Redesigning a minibinder against aminoglycoside 2'-N-acetyltransferase

The target is an aminoglycoside 2'-N-acetyltransferase from Nocardiaceae. Its site spans helices, strands and loops, and the 72-residue binder meets it mainly through its own strands.

Target sequence: MTEPRLETVATEDLSEHDAHQAEALVRAVFGSEFEPHDWVHALGGTHVLARLDGLVVAHAAAVPRLLVHDGKEIDGRYVEAVAVDSDRRGTGLGRIVLDRLEAVIEDEGALGVLNSLPGAIGFWEGRGWVRWRGLLGVVGNGEDPRPPADGENVMVFRPPSSIDVEGTLCVNNRVGPRW

Starting binder: MFYFAKIIRVGGLTIYVFETEDSPYYLVVVYNPKDDKEEELEEFKEMLKEEGIKAEIRESNNYFLIRIAKPR

Predicted structure:
């Protein structure tokens, strides 16, 4: 059995060919739920790609996001575009890709964040992600009242003791879902 | 390693700017959700040229990935 080959690469170093394959994989895995911003939101940070026989069969990205917690700015890494080829689910590809991505986030000293599908919360909890229980919001340019959060299942990766998951967590704005 | 610097909206374009202290470049993602588009990208490219800003541009269906040299 050929072992999958992992590559960790910044968006700026991702070839057009690899970007096309990764986007196609994400589109295929997300199916009818795919929106164009799902791939765009995965750009600007670090990608982990898994390959078998020269084909990208799994992907995840960690994208820089500005977080504010208890009035303090925190360097965030938002997990986006997690996809495993449907024909290869249950073979450990997701685990391998996420192990590497989570290591990258930790090595950067950043707080990992994501918004989980309801059915995946247990999966993420098993990896050390903890549900945010306090208020969620968006860092506006001044006066924006805290709009209702669109992140029903925001989770943070192995939060240090300085992070209170019962407190308030805000993320920088963007087009489409903020979380 | 990059971090988020800012978001800029110009016409129908959304521009995400990423930066790291170790790079002589900004990484810029220009998102255009409209398919009817190319005028705004052409205007953006022309503005970069007029300002003397060197940029490497990769185009995709719904976005452009741009490396823009930082001022010295």
């Amino acid at each position: 059995m050929t072992e999958p080959r992992l590559e960790t690469v910044a968006t700026e170093d991702l070839s057009e060919h690899d970007a096309h394959q990764a986007e196609a994989l994400v589109r295929a895995v997300f199916g009818s739920e795919f929106e164009p911003h799902d791939w765009v939101h995965a750009l600007g940070g670090t990608h982990v790609l898994a390959r078998l026989d020269g084909l990208v069969v799994a992907h995840a990205a960690a994208v820089p996001r500005l977080l504010v917690h208890d009035g303090k700015e925190i360097d965030g890494r938002y997990v986006e575009a997690v996809a495993v080829d449907s024909d290869r689910r249950g073979t450990g590809l997701g685990r391998i890709v996420l192990d590497r991505l989570e290591a990258v986030i930790e090595d950067e000293g950043a707080l990992g964040v994501l918004n989980s599908l309801p059915g995946a919360i247990g999966f993420w909890e098993g990896r050390g992600w903890v549900r945010w229980r306090g208020l969620l919001g968006v860092v506006g340019n001044g006066e924006d009242p805290r709009p209702p959060a669109d992140g029903e299942n925001v989770m943070v990766f192995r939060p240090p003791s300085s992070i209170d998951v019962e407190g308030t967590l805000c993320v920088n704005n963007r087009v489409g879902p903020r979380w | 390693m990059f971090y988020f610097a800012k978001i800029i909206r110009v016409g129908g374009l959304t521009i995400y700017v990423f930066e790291t202290e170790d790079s002589p470049y900004y990484l810029v993602v220009v998102y255009n959700p409209k398919d009817d588009k190319e005028e705004e990208l052409e205007e953006f490219k022309e503005m970069l040229k007029e300002e003397g800003i060197k940029a490497e541009i990769r185009e995709s269906n719904n976005y452009f990935l741009i490396r823009i040299a930082k001022p010295r």

All structures and binding outcomes here are computed, not measured. Each design modifies the current lead, initially the starting binder, and every change is to a binder residue.

1. R9G+R67W alters two strand arginines: R9 grazes target V175, and R67 forms a salt bridge with target E12. In terms of predicted binding, the pair is a step backward and is dropped. The variant cannot be placed reliably, so its contacts are unknown. Lost charge pairing or a strand loosened by glycine could be responsible.

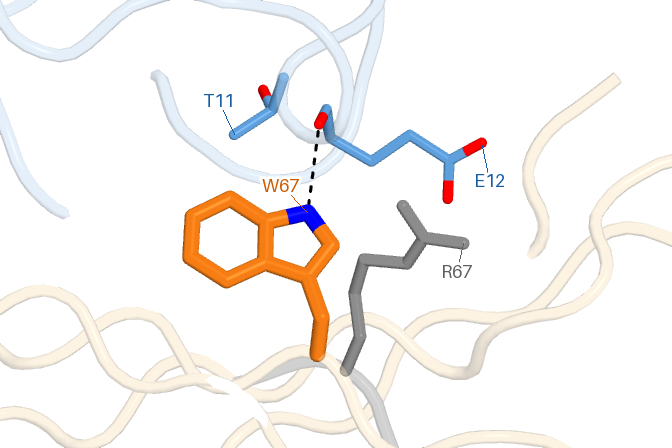
R67W beside target T11 and E12, with the old side chain gray, the new one orange and target residues blue. Throughout, dashed lines are the polar contacts of just the one model drawn; some don't hold up in repeat predictions, and the text doesn't count them.

2. Y16F+Y31F removes two hydroxyls. Strand residue Y16 rests on target R174 and hydrogen-bonds to the V175 backbone, while Y31, on another strand, lies against target H37 and V40. As I read the prediction, this is a loss for binding, and the current lead stays. No dependable pose emerges. Losing the V175 bond is a plausible cause, though neither change is isolated.

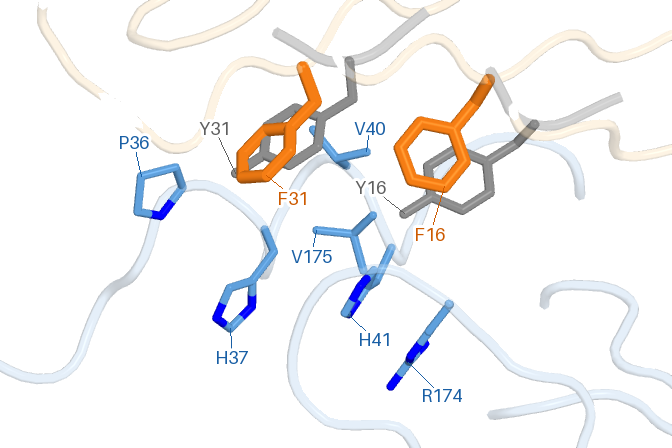
Y31F and Y16F among target P36, H37, V40, H41, R174 and V175.

3. F2L+L65R changes loop residue F2, which contacts target E12 and bonds through its backbone to target R77, and strand residue L65, which touches target T11. The modelled interface is plausibly far less stable, so neither is kept. Its geometry is unresolved, but arginine may be too long and charged for the spot beside T11.

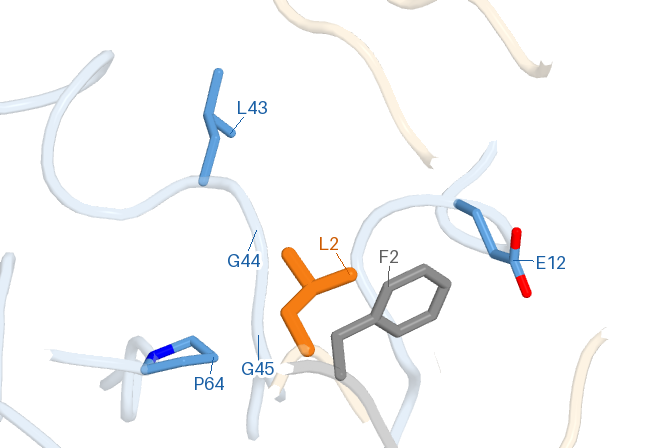
F2L overlaid on the current lead's pose, near target E12, G44 and P64.

4. Y3D+L27Q makes two strand positions more polar. Y3 brushes target P64 and D75, and L27 sits against target T11, E12 and G44. The variant is predicted to engage the target far less strongly and is set aside. Without a trustworthy pose, I can only suspect lost leucine packing or repulsion between the new aspartate and D75.

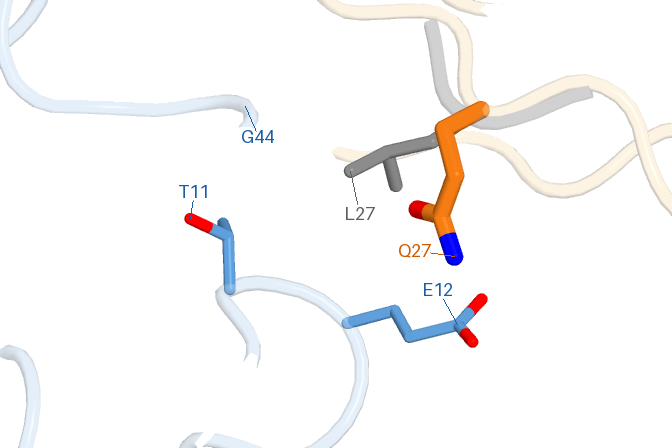
L27Q overlaid on the current lead's pose, near target T11, E12 and G44.

5. Y31H+N62Y replaces the ring lying on target H37 and V40, and a loop asparagine that just reaches target P36. The predicted grip is tighter than before, making this the current lead. H31 keeps both contacts, while Y62 hydrogen-bonds to target E23 and nestles against E23, P36 and V40. Elsewhere, binder F4 gains target R65, while binder L27 and R58 lose target T11 and E16, respectively. The tyrosine's reach probably helps, though H31 may contribute.

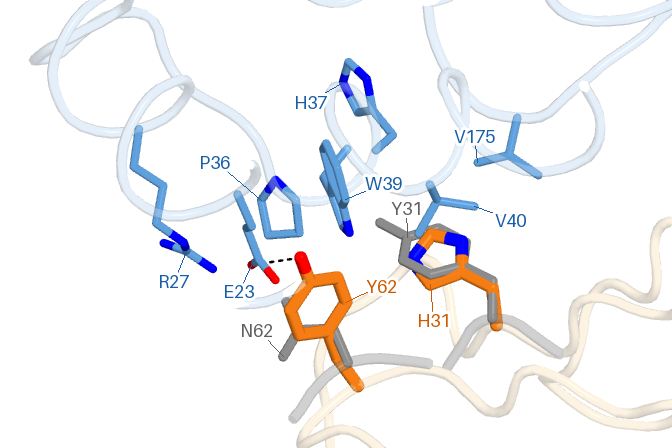
N62Y and Y31H with target E23, P36, H37 and V40.

6. Y16F+D35G changes the tyrosine that contacts target V40 and R174 and bonds to the V175 backbone, plus a loop aspartate skimming target P36. My note on the prediction: the pair makes binding far worse and is discarded. No pose is certain. Both designs containing Y16F fall behind, which suggests, without proving, that this hydroxyl matters.

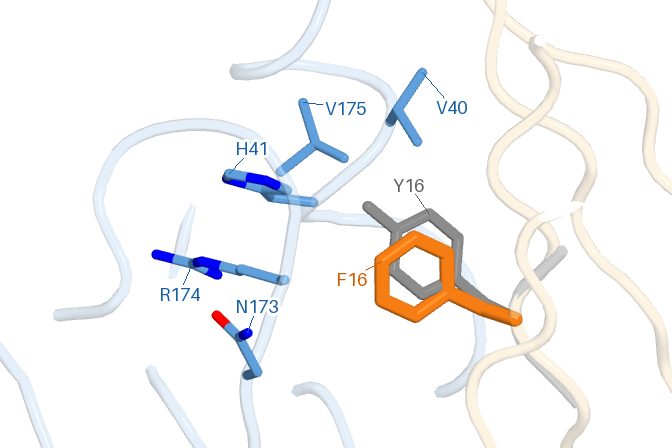
Y16F overlaid on the current lead's pose, near target V40, R174 and V175.

7. F18Q+D35L replaces a strand phenylalanine seated on target G44, V63 and P64, and the same aspartate near target P36. For computed binding, this is a large step backward, and the current lead stands. The new contacts cannot be read, but glutamine is probably a poor substitute for a ring on this nonpolar patch.

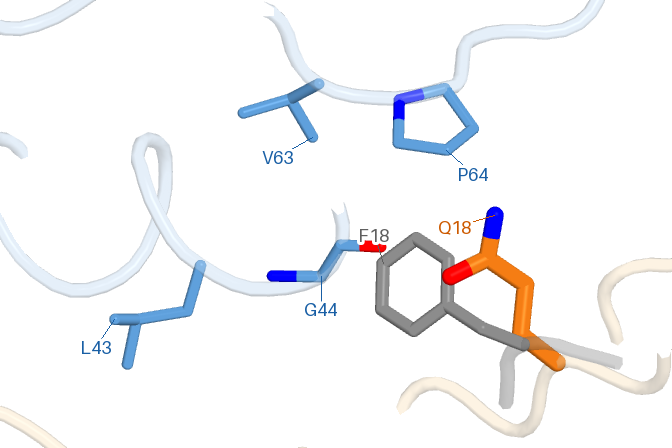
F18Q overlaid on the current lead's pose, near target G44, V63 and P64.

8. L65I alone reshapes the strand side chain touching target T11. I see a large predicted loss for binding, so leucine stays. Isoleucine branches closer to the backbone and may fit differently, but with no reliable placement, contacts do not explain so large an effect.

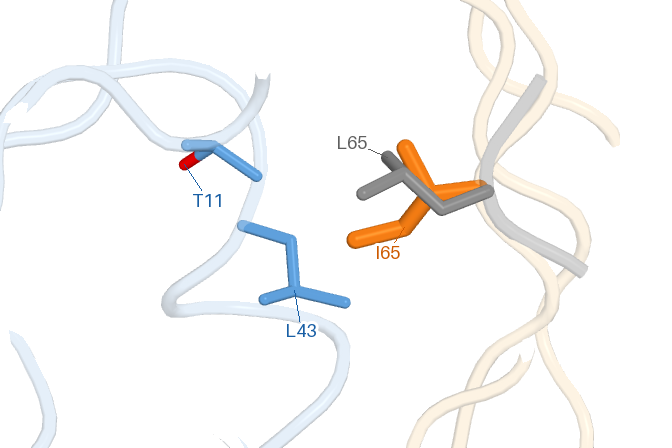
L65I overlaid on the current lead's pose, near target T11 and L43.

9. E59Q+R67Q neutralizes two strand residues. In the current lead, E59 only grazes target E16, and R67 only grazes target E12. The computed interface looks far less stable, and both changes are dropped. The binder finds no convincing position. Weaker attraction to E12 is possible, although such light contacts explain little.

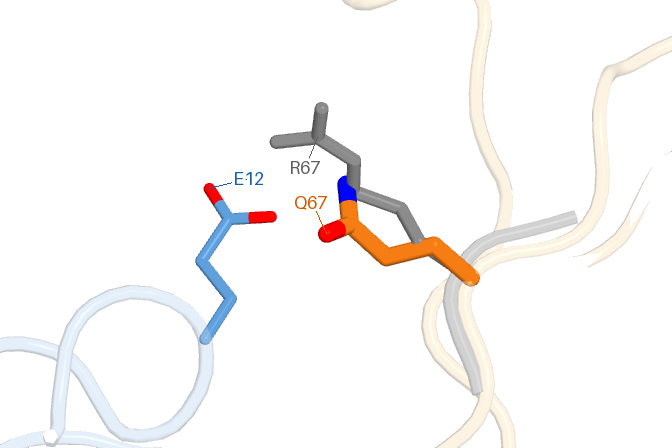
R67Q overlaid on the current lead's pose, near target E12.

10. F2E+T14P changes the loop ring beside target E12 and a strand threonine resting on target V175. This variant is expected to engage the target much less strongly and is not kept. Its pose is undetermined. Glutamate could repel E12, and proline could disrupt the strand's backbone hydrogen bonding.

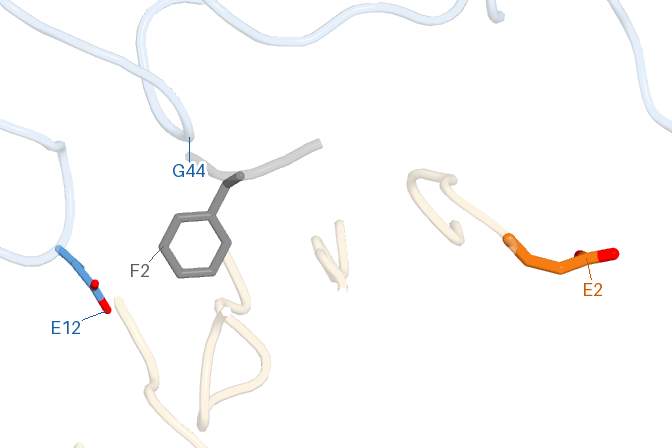
F2E overlaid on the current lead's pose, near target E12 and G44.

11. T14H+L27R enlarges the threonine on target V175 and the leucine against target E12 and G44. The modelled grip is far looser, leaving the current lead in place. No credible arrangement results. Arginine might pair with E12, but I suspect there is too little room beside G44; the histidine could also be at fault.

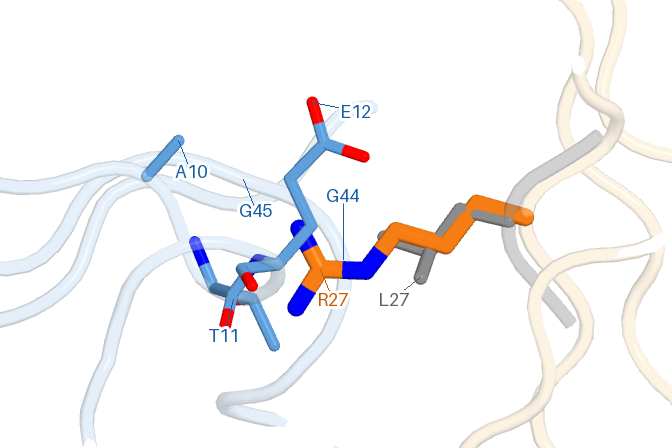
L27R overlaid on the current lead's pose, near target T11, E12 and G44.

12. S23K puts a positive charge on a loop position with no consistent target contact. By the prediction, it makes the design bind better, and this becomes the current lead. K23 forms a salt bridge with target E12, and binder R67 gains one with target D13. This single change earns the credit, probably by complementing the acidic patch.

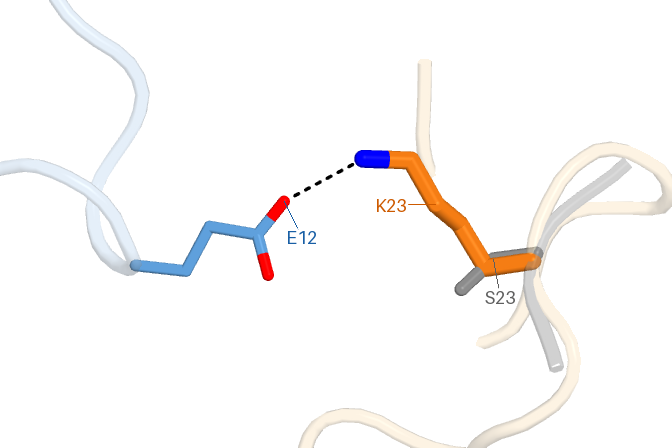
S23K beside target E12.

13. F2R+I7F replaces the loop ring on target E12 and a strand isoleucine that lightly meets target N173 and R174. In predicted binding, the pair is an improvement and is carried forward. R2 forms a salt bridge with target E12, hydrogen-bonds to the G44 backbone, touches P64 and retains the backbone bond to R77. F7 covers target N173, R174 and V175. Binder K23 and R67 lose their salt bridges, with R67 now simply leaning on target E12. R2 appears to take over the charge pairing while F7 adds packing; either could drive the gain.

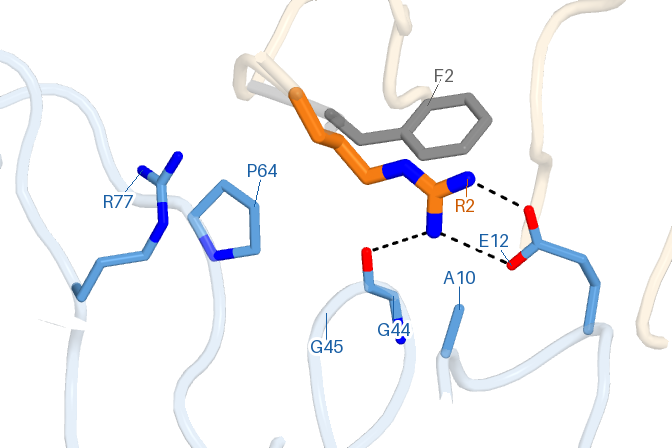
F2R with target E12, G44, P64 and R77.

14. F4Y+Y63W enlarges two strand aromatics. F4 contacts target P64, R65 and N172, while Y63 hydrogen-bonds to target W39 and lies against W39, V40 and L43. The predicted interface is plausibly much less stable, so both are dropped. Y4 trades target P64 for L66, and W63 keeps its packing but bonds to target E23 instead of W39. Binder R2 loses its bond to target R77, and binder Y25 leaves target E12. New contacts from binder L65 to target E12, and binder R67 to target E12 and D13, apparently cannot compensate. The larger side chains may shift the binder's seating.

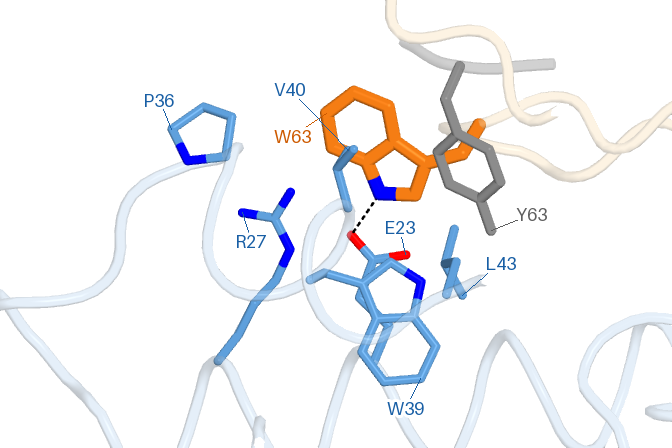
Y63W with target E23, W39, V40 and L43.

15. Y3K+S60Y changes a strand tyrosine now resting on target D75 and a loop serine with no lasting contact. The computed grip is tighter, and both changes enter the current lead. K3 still touches D75, and Y60 spreads over target E16, A19 and H20, while binder R58 gives up a contact with E16 that comes and goes between models. Added helix coverage is the likely reason, though lysine may also suit the acidic D75.

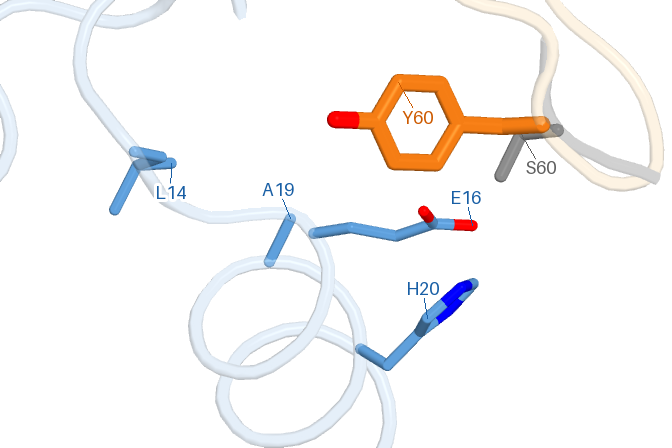
S60Y with target L14, E16, A19 and H20.

16. V17I+L65I alters a strand valine without regular target contact and the leucine on target T11. My note on this prediction: the design binds about the same, so the current lead stays. I17 makes no stable contact, I65 touches target T11 and L43, and binder R67 gains a hydrogen bond to the target E12 backbone and a salt bridge with D13. Compared with design 8, the cost of L65I seems to depend on context, whether V17I or the intervening changes.

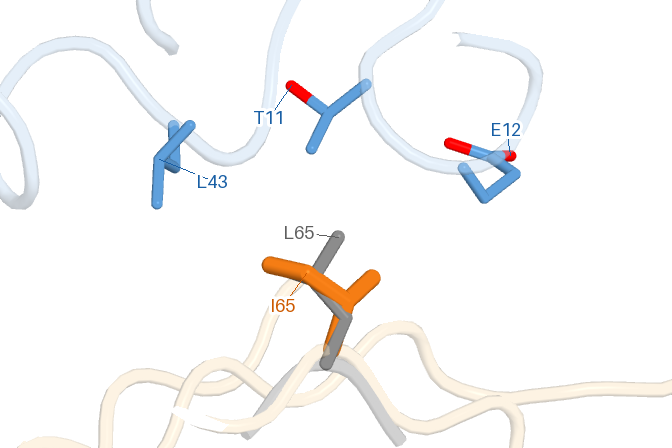
L65I with target T11, E12 and L43.

The best overall is design 15, carrying F2R+Y3K+I7F+S23K+Y31H+S60Y+N62Y. It is predicted to bind far better than the starting binder, with a confidently modelled interface.

Final binder: MRKFAKFIRVGGLTIYVFETEDKPYYLVVVHNPKDDKEEELEEFKEMLKEEGIKAEIREYNYYFLIRIAKPR

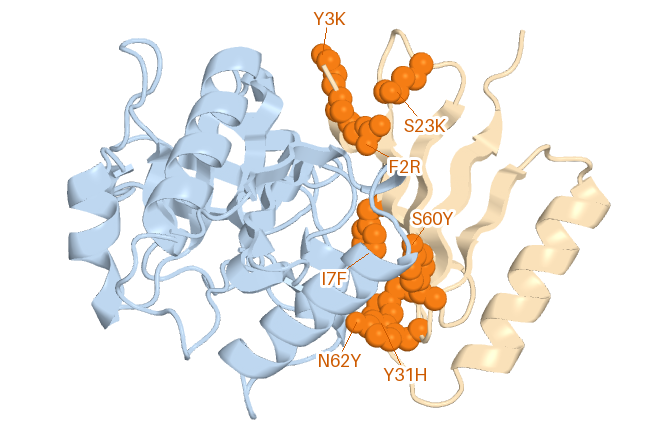
The final complex, with the target pale blue, the binder pale orange and side chains that differ from the start as orange spheres.

The predictions favor a largely nonpolar strand face: binder F4 and F18 around target P64, binder L27 against target G44, and binder V29 on target L43. They favor tyrosines at binder positions 16, 62 and 63, hydrogen-bonding to target V175, E23 and W39, respectively. Rings at binder positions 7 and 60 extend the packing onto target N173 to V175 and the helix bearing H20. Positive charge near target E12, from binder position 2 or 23, also appears useful, although S23K is the only gain tested alone.

The predictions argue against removing the binder's Y16 hydroxyl or R67 charge, acids at positions 2 and 3, polar residues at 18 and 27, proline or histidine at 14, and enlarging 4 and 63 together. These warnings come from paired changes, so individual blame is uncertain. At position 65, leucine is the safer choice, with isoleucine tolerated in only one of the settings tried.